Biochemist: The target is a bacteriophage HNH endonuclease: MTTEEVIEAIKTNKKYKIYKSREFRTLRLQVLKTFHYECQRCKESNKITPAVLVHHVQKVTKHPELAFEEFYIDKNGIKQRNLIPLCKECHEAIHHRYGFRPNQTKSEQNFINEERW

The starting antibody Fv, with each chain numbered sequentially, is: VH: EVQLQESGPSLVKPSQTLSLTCSVTGDSVTSLEWSWIRKFPGNKLEYMGYIDKYGATYYHPSLKSRISITRDTSKNQYYLQLNSVTTEDTATYYCARNGFEYWGQGTSVTVSS VL: DIVLTQSPATLSVTPGDSVSLSCRASQSVRNYLHWYQQKSHESPRLLIKYASQSVSGIPSRFSGSGSGTDFTLSINSVETEDFGMYFCQQDRGRNYTFGGGTKLEIK

Folding the sequences together gives this model.
């Protein structure tokens, strides 16, 4: 998907197209394999927890050009990881436990791997 | 100030394993990406691979079967192992940190009988 | 792999000349393209980061431009200390690559 197609998907409340795309599914699998399917936030606390999703550090809604980028450049010019394997609990903790937005459709709510916020 | 220094043998026989150490001061080997690069005779640079702050490693596809990059956080060092070397592995080897603003001085390695 | 093709392979110039060095990527690297200088018996030195961003301590006569697949390093009024090898390098994604280099030499 191009950046323009990503923007259109966001504008039309069809973000699921991003996460269902072959491009993202391929990238997700590559990232999960690299980290042995382990939640990286739990690993920092010396816990081994299966990762069930890949989190966008740079929100897709704010940075649609980074939707399919494994890395990004931070404000200090340092290359950082954009896609991080997480368990559901750690992902919700990052997003302050919002699992639902009032204006979202049920199809958007059903995408566990979808970045929220 | 961040400083990097390569160490290891200057001569290795064909079929042996080349082992190099990068000693880091002024930063942690877990802070960013830490790389190995080599320069061949004829002034060609090859990016060999790196270890990221999470401990994941990334290798040039042509080297994947022979290369290993590891680190020791207690010594603040990271390492290159290159198996089954040939004369084509003769090069100057550099360690470097992300952004390539910090490079070691380089260490010359000759693979010869 | 993203292949970086540098041209020309060699530039012979007189000090005071202005020059442009080309780097072309086989696929888009966006702005993840960096320029290095390497003189004999020295480690590479970063000149330009992210296509066009200046680096502290690098003379202003060095500048970079381009995005995507086509990039240029410009040296305005070459000085005698500028002779040596010049490399482009990309770090988009996981597989970082260098270009083949351009040798800048005195005419």
């Amino acid at each position: 998907m191009t950046t323009e197609e990503v923007i259109e998907a966001i504008k039309t409340n069809k973000k699921y197209k991003i996460y269902k795309s072959r491009e993202f599914r391929t990238l997700r699998l590559q990232v999960l394999k690299t980290f042995h399917y382990e939640c990286q936030r739990c690993k920092e606390s010396n816990k081994i927890t299966p990762a069930v999703l890949v989190h966008h550090v740079q929100k897709v809604t704010k940075h649609p050009e980074l939707a399919f980028e494994e890395f990004y450049i931070d404000k200090n010019g340092i290359k950082q990881r954009n896609l991080i394997p997480l368990c559901k609990e750690c992902h919700e903790a990052i997003h302050h436990r919002y699992g639902f937005r009032p204006n979202q459709t049920k199809s958007e709510q059903n995408f566990i791997n979808e970045e929220r916020w | 100030e961040v400083q990097l220094q390569e160490s290891g043998p200057s001569l290795v026989k064909p079929s042996q394993t080349l082992s190099l150490t990068c000693s880091v001061t002024g930063d942690s080997v877990t802070s960013l990406e830490w790389s190995w690069i080599r320069k061949f005779p004829g002034n060609k640079l090859e990016y060999m691979g790196y270890i990221d702050k999470y401990g994941a490693t990334y290798y040039h596809p042509s080297l994947k079967s022979r290369i290993s990059i590891t680190r020791d956080t207690s010594k603040n060092q990271y390492y290159l192992q290159l198996n089954s070397v040939t004369t084509e592995d003769t090069a100057t080897y550099y360690c470097a940190r992300n952004g390539f603003e910090y490079w070691g001085q380089g260490t010359s390695v000759t693979v010869s009988s | 792999d993203i292949v970086l093709t540098q041209s020309p392979a060699t530039l012979s110039v007189t000090p005071g000349d202005s020059v442009s060095l080309s780097c072309r990527a086989s696929q888009s690297v966006r702005n993840y393209l960096h320029w290095y200088q390497q003189k004999s018996h020295e480690s590479p030195r970063l000149l330009i980061k992210y296509a066009s961003q200046s680096v502290s301590g690098i003379p202003s006569r060095f500048s970079g431009s381009g995005s995507g697949t086509d990039f240029t390093l410009s040296i305005n009024s070459v000085e005698t200390e500028d002779f040596g090898m010049y490399f482009c390098q990309q770090d988009r994604g996981r597989n970082y690559t260098f270009g083949g280099g351009t040798k800048l030499e005195i005419k």

All structures and binding effects discussed here are computed predictions, not laboratory measurements.

The first trial makes VH Y54→N and VL D91→T. Keep or toss, binding-wise?

Structural biologist: Toss; predicted binding worsens sharply. In the starting design, VH Y54 rests against target F35 and R81, and the VL D91 backbone hydrogen-bonds to target K79. The variant cannot be placed reliably, so its contacts are unknown and neither change can be singled out.

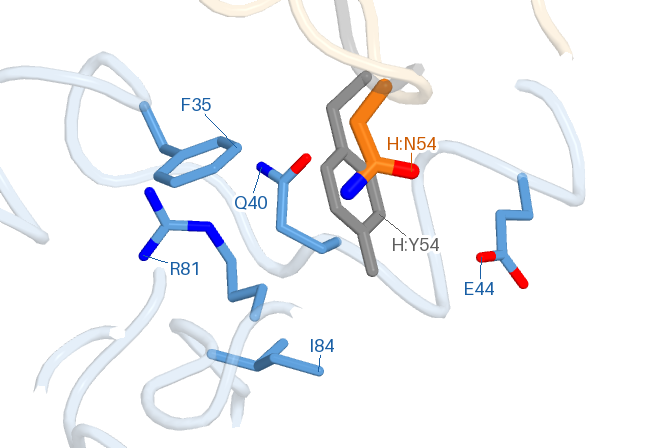
VH Y54→N near target F35 and R81, with the old side chain gray, the new one orange and target residues blue. These views use one predicted model apiece and draw its polar contacts as dashes; the discussion ignores those that don't recur across predictions.

Biochemist: Any binding penalty from VH A56→P with VL R92→Y?

Structural biologist: None; it's a predicted bonus, and this becomes the incumbent, the design to beat. Proline keeps alanine's contact with target F35 and adds T34. VL Y92 gives up arginine's salt bridge to target E69, only grazing E69 and K79. Elsewhere, VH D52 gains a salt bridge to target R81, and VL Y32 settles against target K79. Those gains plausibly outweigh the loss.

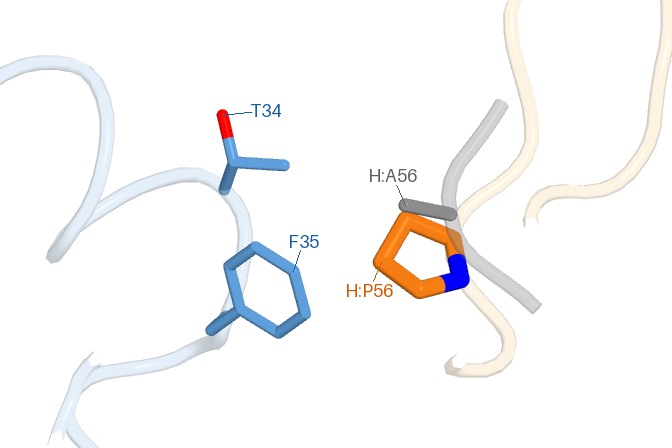
VH A56→P beside target T34 and F35.

Biochemist: Could you check whether VL Y92→H with VL G93→Y gives the target a stronger partner than the incumbent?

Structural biologist: No, a much weaker one is predicted, with no dependable binding arrangement. The VL G93 backbone normally hydrogen-bonds to target K79, and such a close approach may leave no room for a ring.

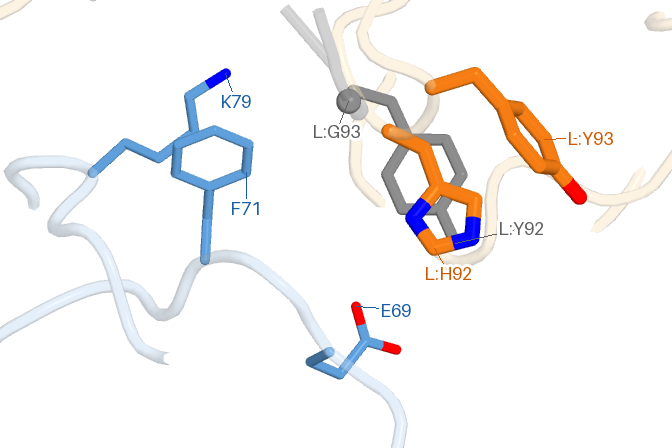
VL Y92→H and G93→Y with target E69, F71 and K79.

Biochemist: Is binding lower or higher after VH Y54→L and VL Y92→F?

Structural biologist: Lower, as modelled. Leucine still meets target F35 but loses R81, perhaps because a flat ring lies against arginine better than a branched chain does. VH K53 also loses its hydrogen bond to target Q80, while VL F92 merely brushes target K79.

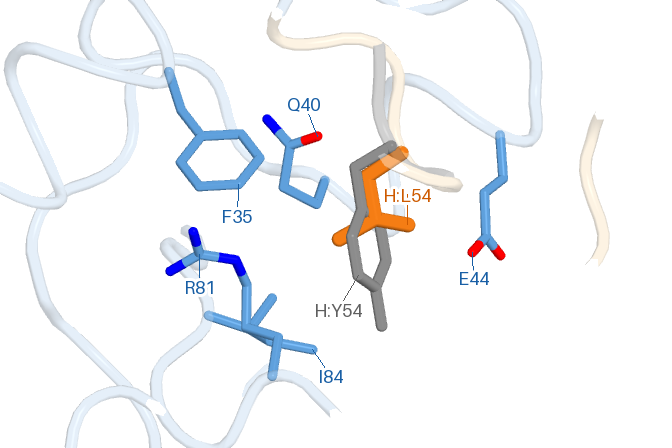
VH Y54→L near target F35, R81 and I84.

Biochemist: VL R30→K and VL Y50→L: keep or toss?

Structural biologist: Keep; computed binding improves, and both carry forward. Lysine preserves the positive charge and the salt bridge to target E69. Leucine covers target I73 and G77 as tyrosine does, but lacks its hydrogen bond to the G77 backbone. That bond looks dispensable, though the contacts don't explain the gain.

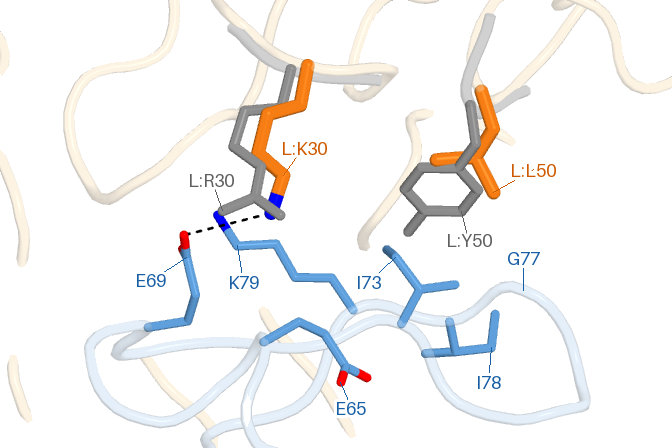
VL Y50→L and R30→K with target E69, I73 and G77.

Biochemist: Any penalty from VL K49→A with VL R94→G?

Structural biologist: Yes, a large predicted penalty. Framework residue VL K49 only skims target N76, whereas VL R94 lies against target Q30, T34 and F71, hydrogen-bonds to T34 and forms a salt bridge with E70. The variant has no trustworthy placement. Losing arginine is the likelier cause, although the pair doesn't isolate it.

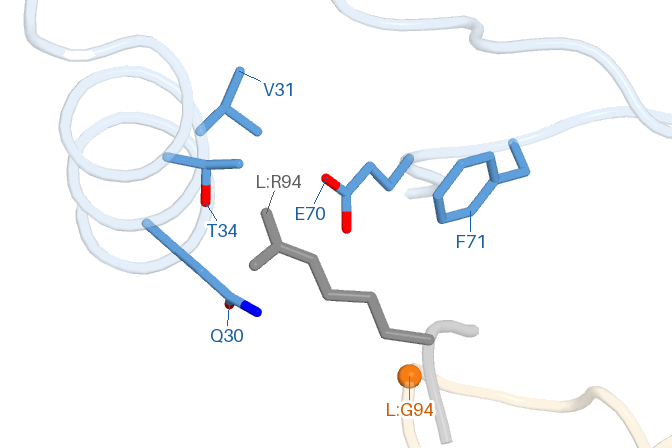
VL R94→G, laid onto the incumbent's pose, with target Q30, T34, E70 and F71.

Biochemist: Do VH N98→Q and VL A51→V give the target a stronger partner?

Structural biologist: Yes, a stronger one by prediction, and the new incumbent. VH N98 hardly reaches target I78 and K79; glutamine, one methylene longer, hydrogen-bonds to the K79 backbone. That reach may be what helps, even as VH Y54 loses a contact with target I84. Neither residue at VL 51 steadily touches the target, but an indirect contribution is possible.

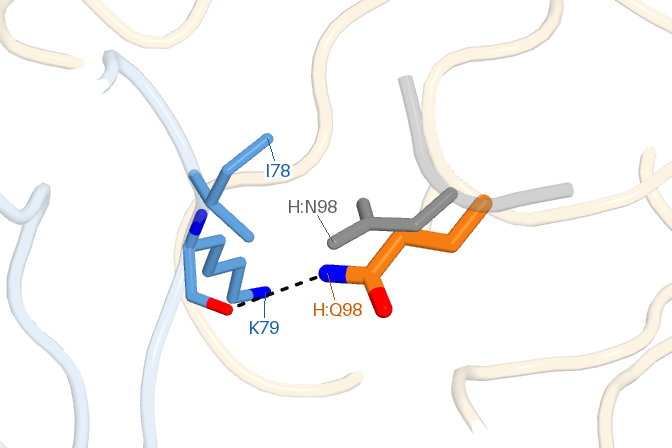
VH N98→Q beside target I78 and K79.

Biochemist: Is binding lower or higher with VL L50→T and VL Y96→D?

Structural biologist: Lower, the prediction says. Threonine retains the contacts with target I73 and G77. Aspartate might seem a natural partner for target K79, but it scarcely reaches the lysine, and tyrosine's hydrogen bond to it disappears. New contacts elsewhere, including VH Q98 against target I78 and a hydrogen bond from VL K49 to the target N76 backbone, don't compensate.

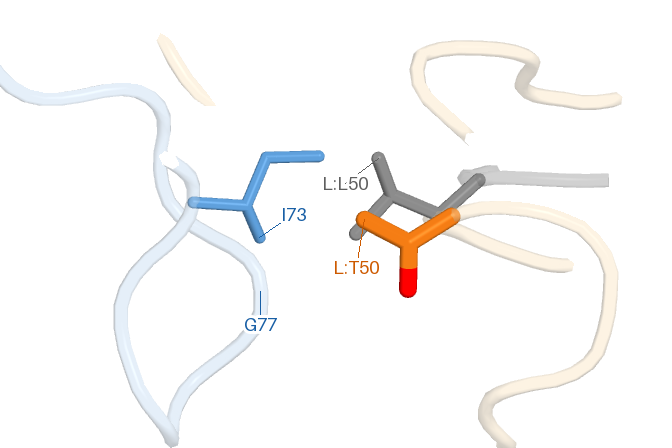
VL L50→T beside target I73 and G77.

Biochemist: VL Y32→F and VL V55→L: keep or toss?

Structural biologist: Toss; modelled binding worsens greatly. Either ring at VL 32 sits against target I73 and K79, and VL 55 makes no lasting contact before or after. VL L50 slips off target G77 and VL Y92 off target E69, while VH Y54 regains target I84. These modest shifts don't readily explain so large a drop.

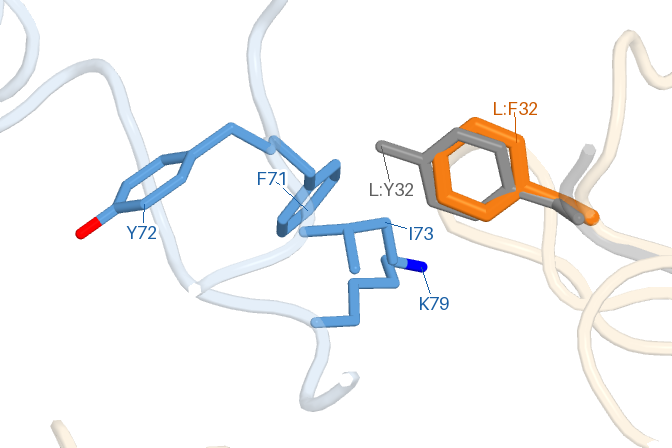
VL Y32→F among target F71, Y72, I73 and K79.

Biochemist: Any binding penalty from VH P56→A with VL R94→N?

Structural biologist: Yes, a heavy one is expected. Alanine holds target F35 but loses T34. Asparagine, short and neutral, only grazes target F71, forfeiting arginine's bonds to T34 and E70. VH D52 also loses its salt bridge to target R81, and VL Y92 its hydrogen bond and packing with target E69.

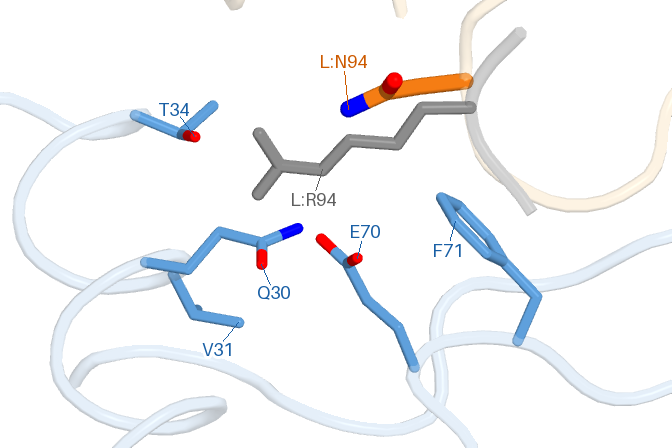
VL R94→N near target T34, E70 and F71.

Biochemist: Could you check whether VH Y54→L with VL L50→Y makes a stronger partner than the incumbent?

Structural biologist: No, it's predicted to be weaker. Tyrosine at VL 50 keeps the packing on target I73 and G77 and restores the hydrogen bond to G77. However, VH L54 again touches target F35 without R81, and the VH D52 salt bridge to that arginine goes too.

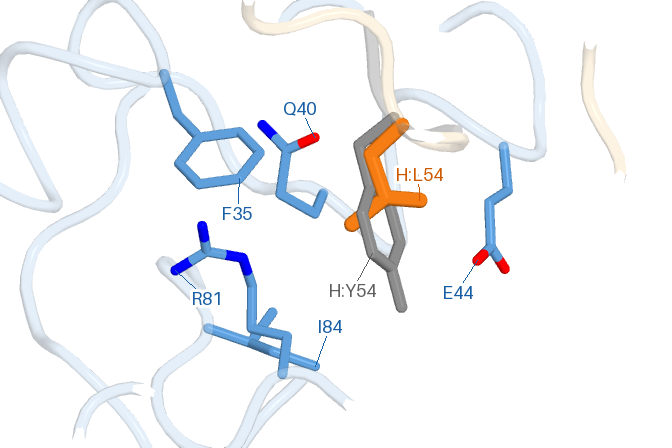
VH Y54→L with target F35, Q40 and R81.

Biochemist: Lower or higher binding after VH Y54→N and VL Y32→M?

Structural biologist: Much lower, as computed. Methionine maintains tyrosine's contacts with target I73 and K79. VH N54 trades packing against target F35 and R81 for a backbone hydrogen bond to target K43, and VH D52 loses its salt bridge. A small polar residue seems a poor substitute for the ring at VH 54.

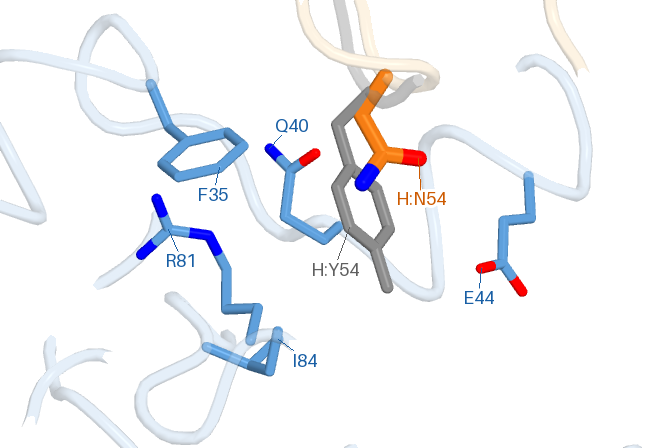
VH Y54→N with target F35, E44 and R81.

Biochemist: VH Y54→F, VH F100→S and VL L33→F: keep or toss?

Structural biologist: Keep; predicted binding improves, and all three enter the incumbent. VH F54 retains target F35 and R81 and also reaches N110 and F111. Without its hydroxyl, the ring may fit better between the target's phenylalanines. VH 100 and VL 33 have no steady target contact either way, but could influence loop shape, so the credit belongs to the set.

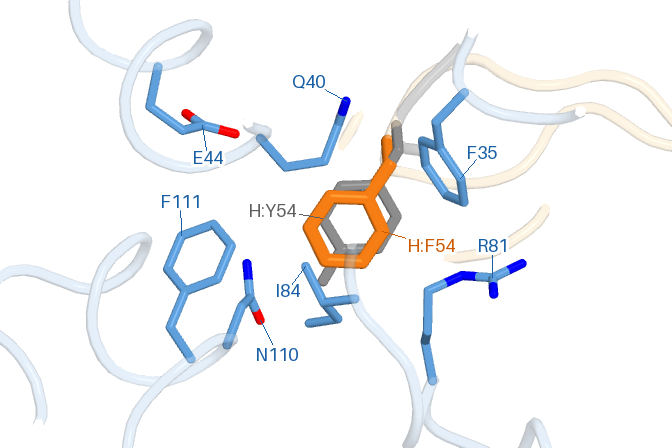
VH Y54→F among target F35, R81, N110 and F111.

Biochemist: Any penalty from VH Y58→W with VL R94→G?

Structural biologist: Yes, a severe one in the prediction. VH Y58 leans on target T34 and hydrogen-bonds to R81; the bulkier tryptophan makes no stable contact. Glycine reduces the whole VL R94 network to glancing contacts with target F71 and K79, and VL Y92 loses its hydrogen bond to target E69.

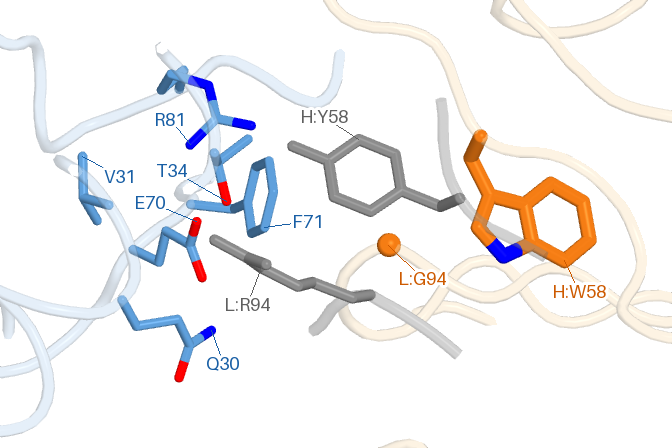
VL R94→G and VH Y58→W with target T34, E70, F71 and R81.

Biochemist: Do VL Y32→P and VL Y92→N give the target a stronger partner?

Structural biologist: No, a weaker one, as modelled. In this incumbent, VL Y32 hydrogen-bonds to the target F71 backbone and lies against I73 and K79; proline keeps only I73. Asparagine loses the VL Y92 hydrogen bond and packing with target E69. Target K79 gains a salt bridge to VH E33 and a hydrogen bond to VH Y50, perhaps softening the loss, while its bond to the VL D91 backbone gives way to packing.

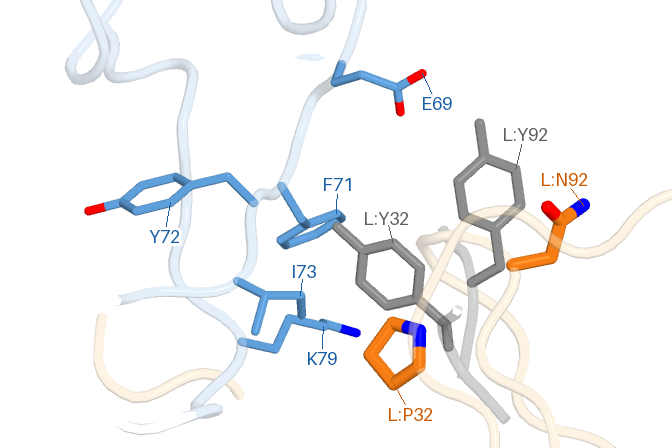
VL Y32→P and Y92→N with target E69, F71, I73 and K79.

Biochemist: Is binding lower or higher after VH Q98→N, VL L50→S and VL Y96→I?

Structural biologist: Lower, by prediction. All three side chains shrink. VH N98 and VL I96 lose their predecessors' hydrogen bonds to target K79, and serine only skims target I73 and G77, which leucine covers. Added contacts from VL N31 and Y32 along target F71 to I73 don't make up the difference.

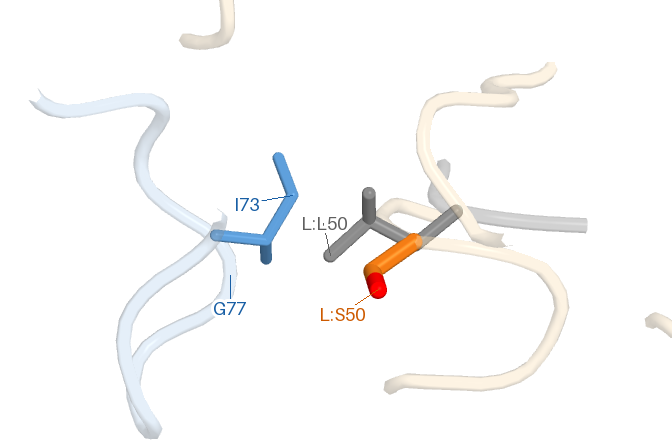
VL L50→S beside target I73 and G77.

Biochemist: VH Y58→G and VL G93→D: keep or toss?

Structural biologist: Toss; expected binding falls steeply. Removing the VH 58 ring removes its contacts with target T34 and R81. VL D93 loses glycine's backbone hydrogen bond to target K79 and hardly meets the lysine, despite their opposite charges. VL Y92 also loses its bond to target E69, and VL R94 its contact with target F71.

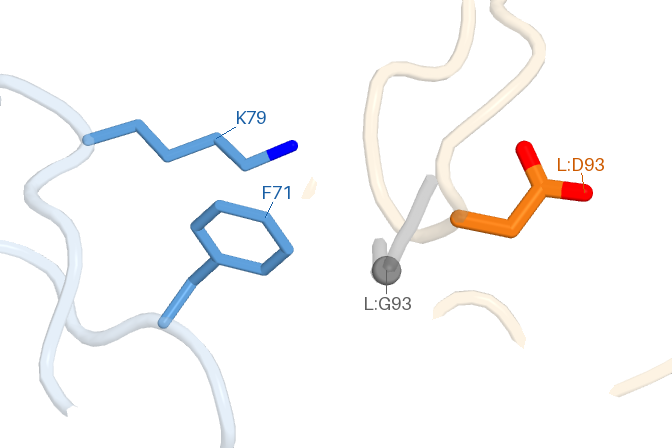
VL G93→D beside target F71 and K79.

Biochemist: Which design is best overall?

Structural biologist: The one from trial 13, predicted to bind far better than the start. It carries VH Y54→F, A56→P, N98→Q and F100→S, with VL R30→K, L33→F, Y50→L, A51→V and R92→Y: VH: EVQLQESGPSLVKPSQTLSLTCSVTGDSVTSLEWSWIRKFPGNKLEYMGYIDKFGPTYYHPSLKSRISITRDTSKNQYYLQLNSVTTEDTATYYCARQGSEYWGQGTSVTVSS VL: DIVLTQSPATLSVTPGDSVSLSCRASQSVKNYFHWYQQKSHESPRLLIKLVSQSVSGIPSRFSGSGSGTDFTLSINSVETEDFGMYFCQQDYGRNYTFGGGTKLEIK

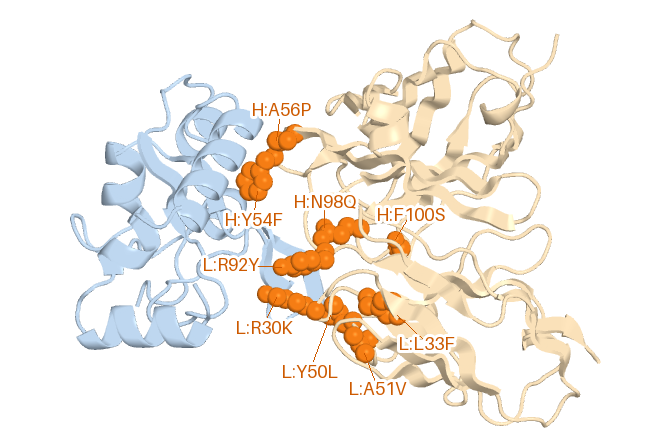
The whole final complex, target pale blue and binder pale orange, with side chains that differ from the start as orange spheres.

Biochemist: What does this target want from a binder?

Structural biologist: Changes always come in groups here, so individual preferences are inferred. Around target T34, F35 and R81, the predictions favor an aromatic ring at VH 54, preferably phenylalanine, with proline at VH 56 and tyrosine at VH 58. VH D52 pairs with target R81, and VH K53 hydrogen-bonds to target Q80 and N110.

At target K79, they favor hydrogen bonds from VH Q98, VL Y96 and the backbones of VL D91 and G93. Acidic target E69 and E70 suit long, positive side chains, VL K30 and R94 respectively, with VL Y92 also bonding to E69. Target I73 suits packing from VL Y32 and L50.

The predictions argue against shortening VL R94, losing the ring at VH 54, giving VL G93 a side chain, or replacing the tyrosines at VH 58, VL 32 and VL 96. They also disfavor trading a hydrogen bond to target K79 for an aspartate that is merely nearby.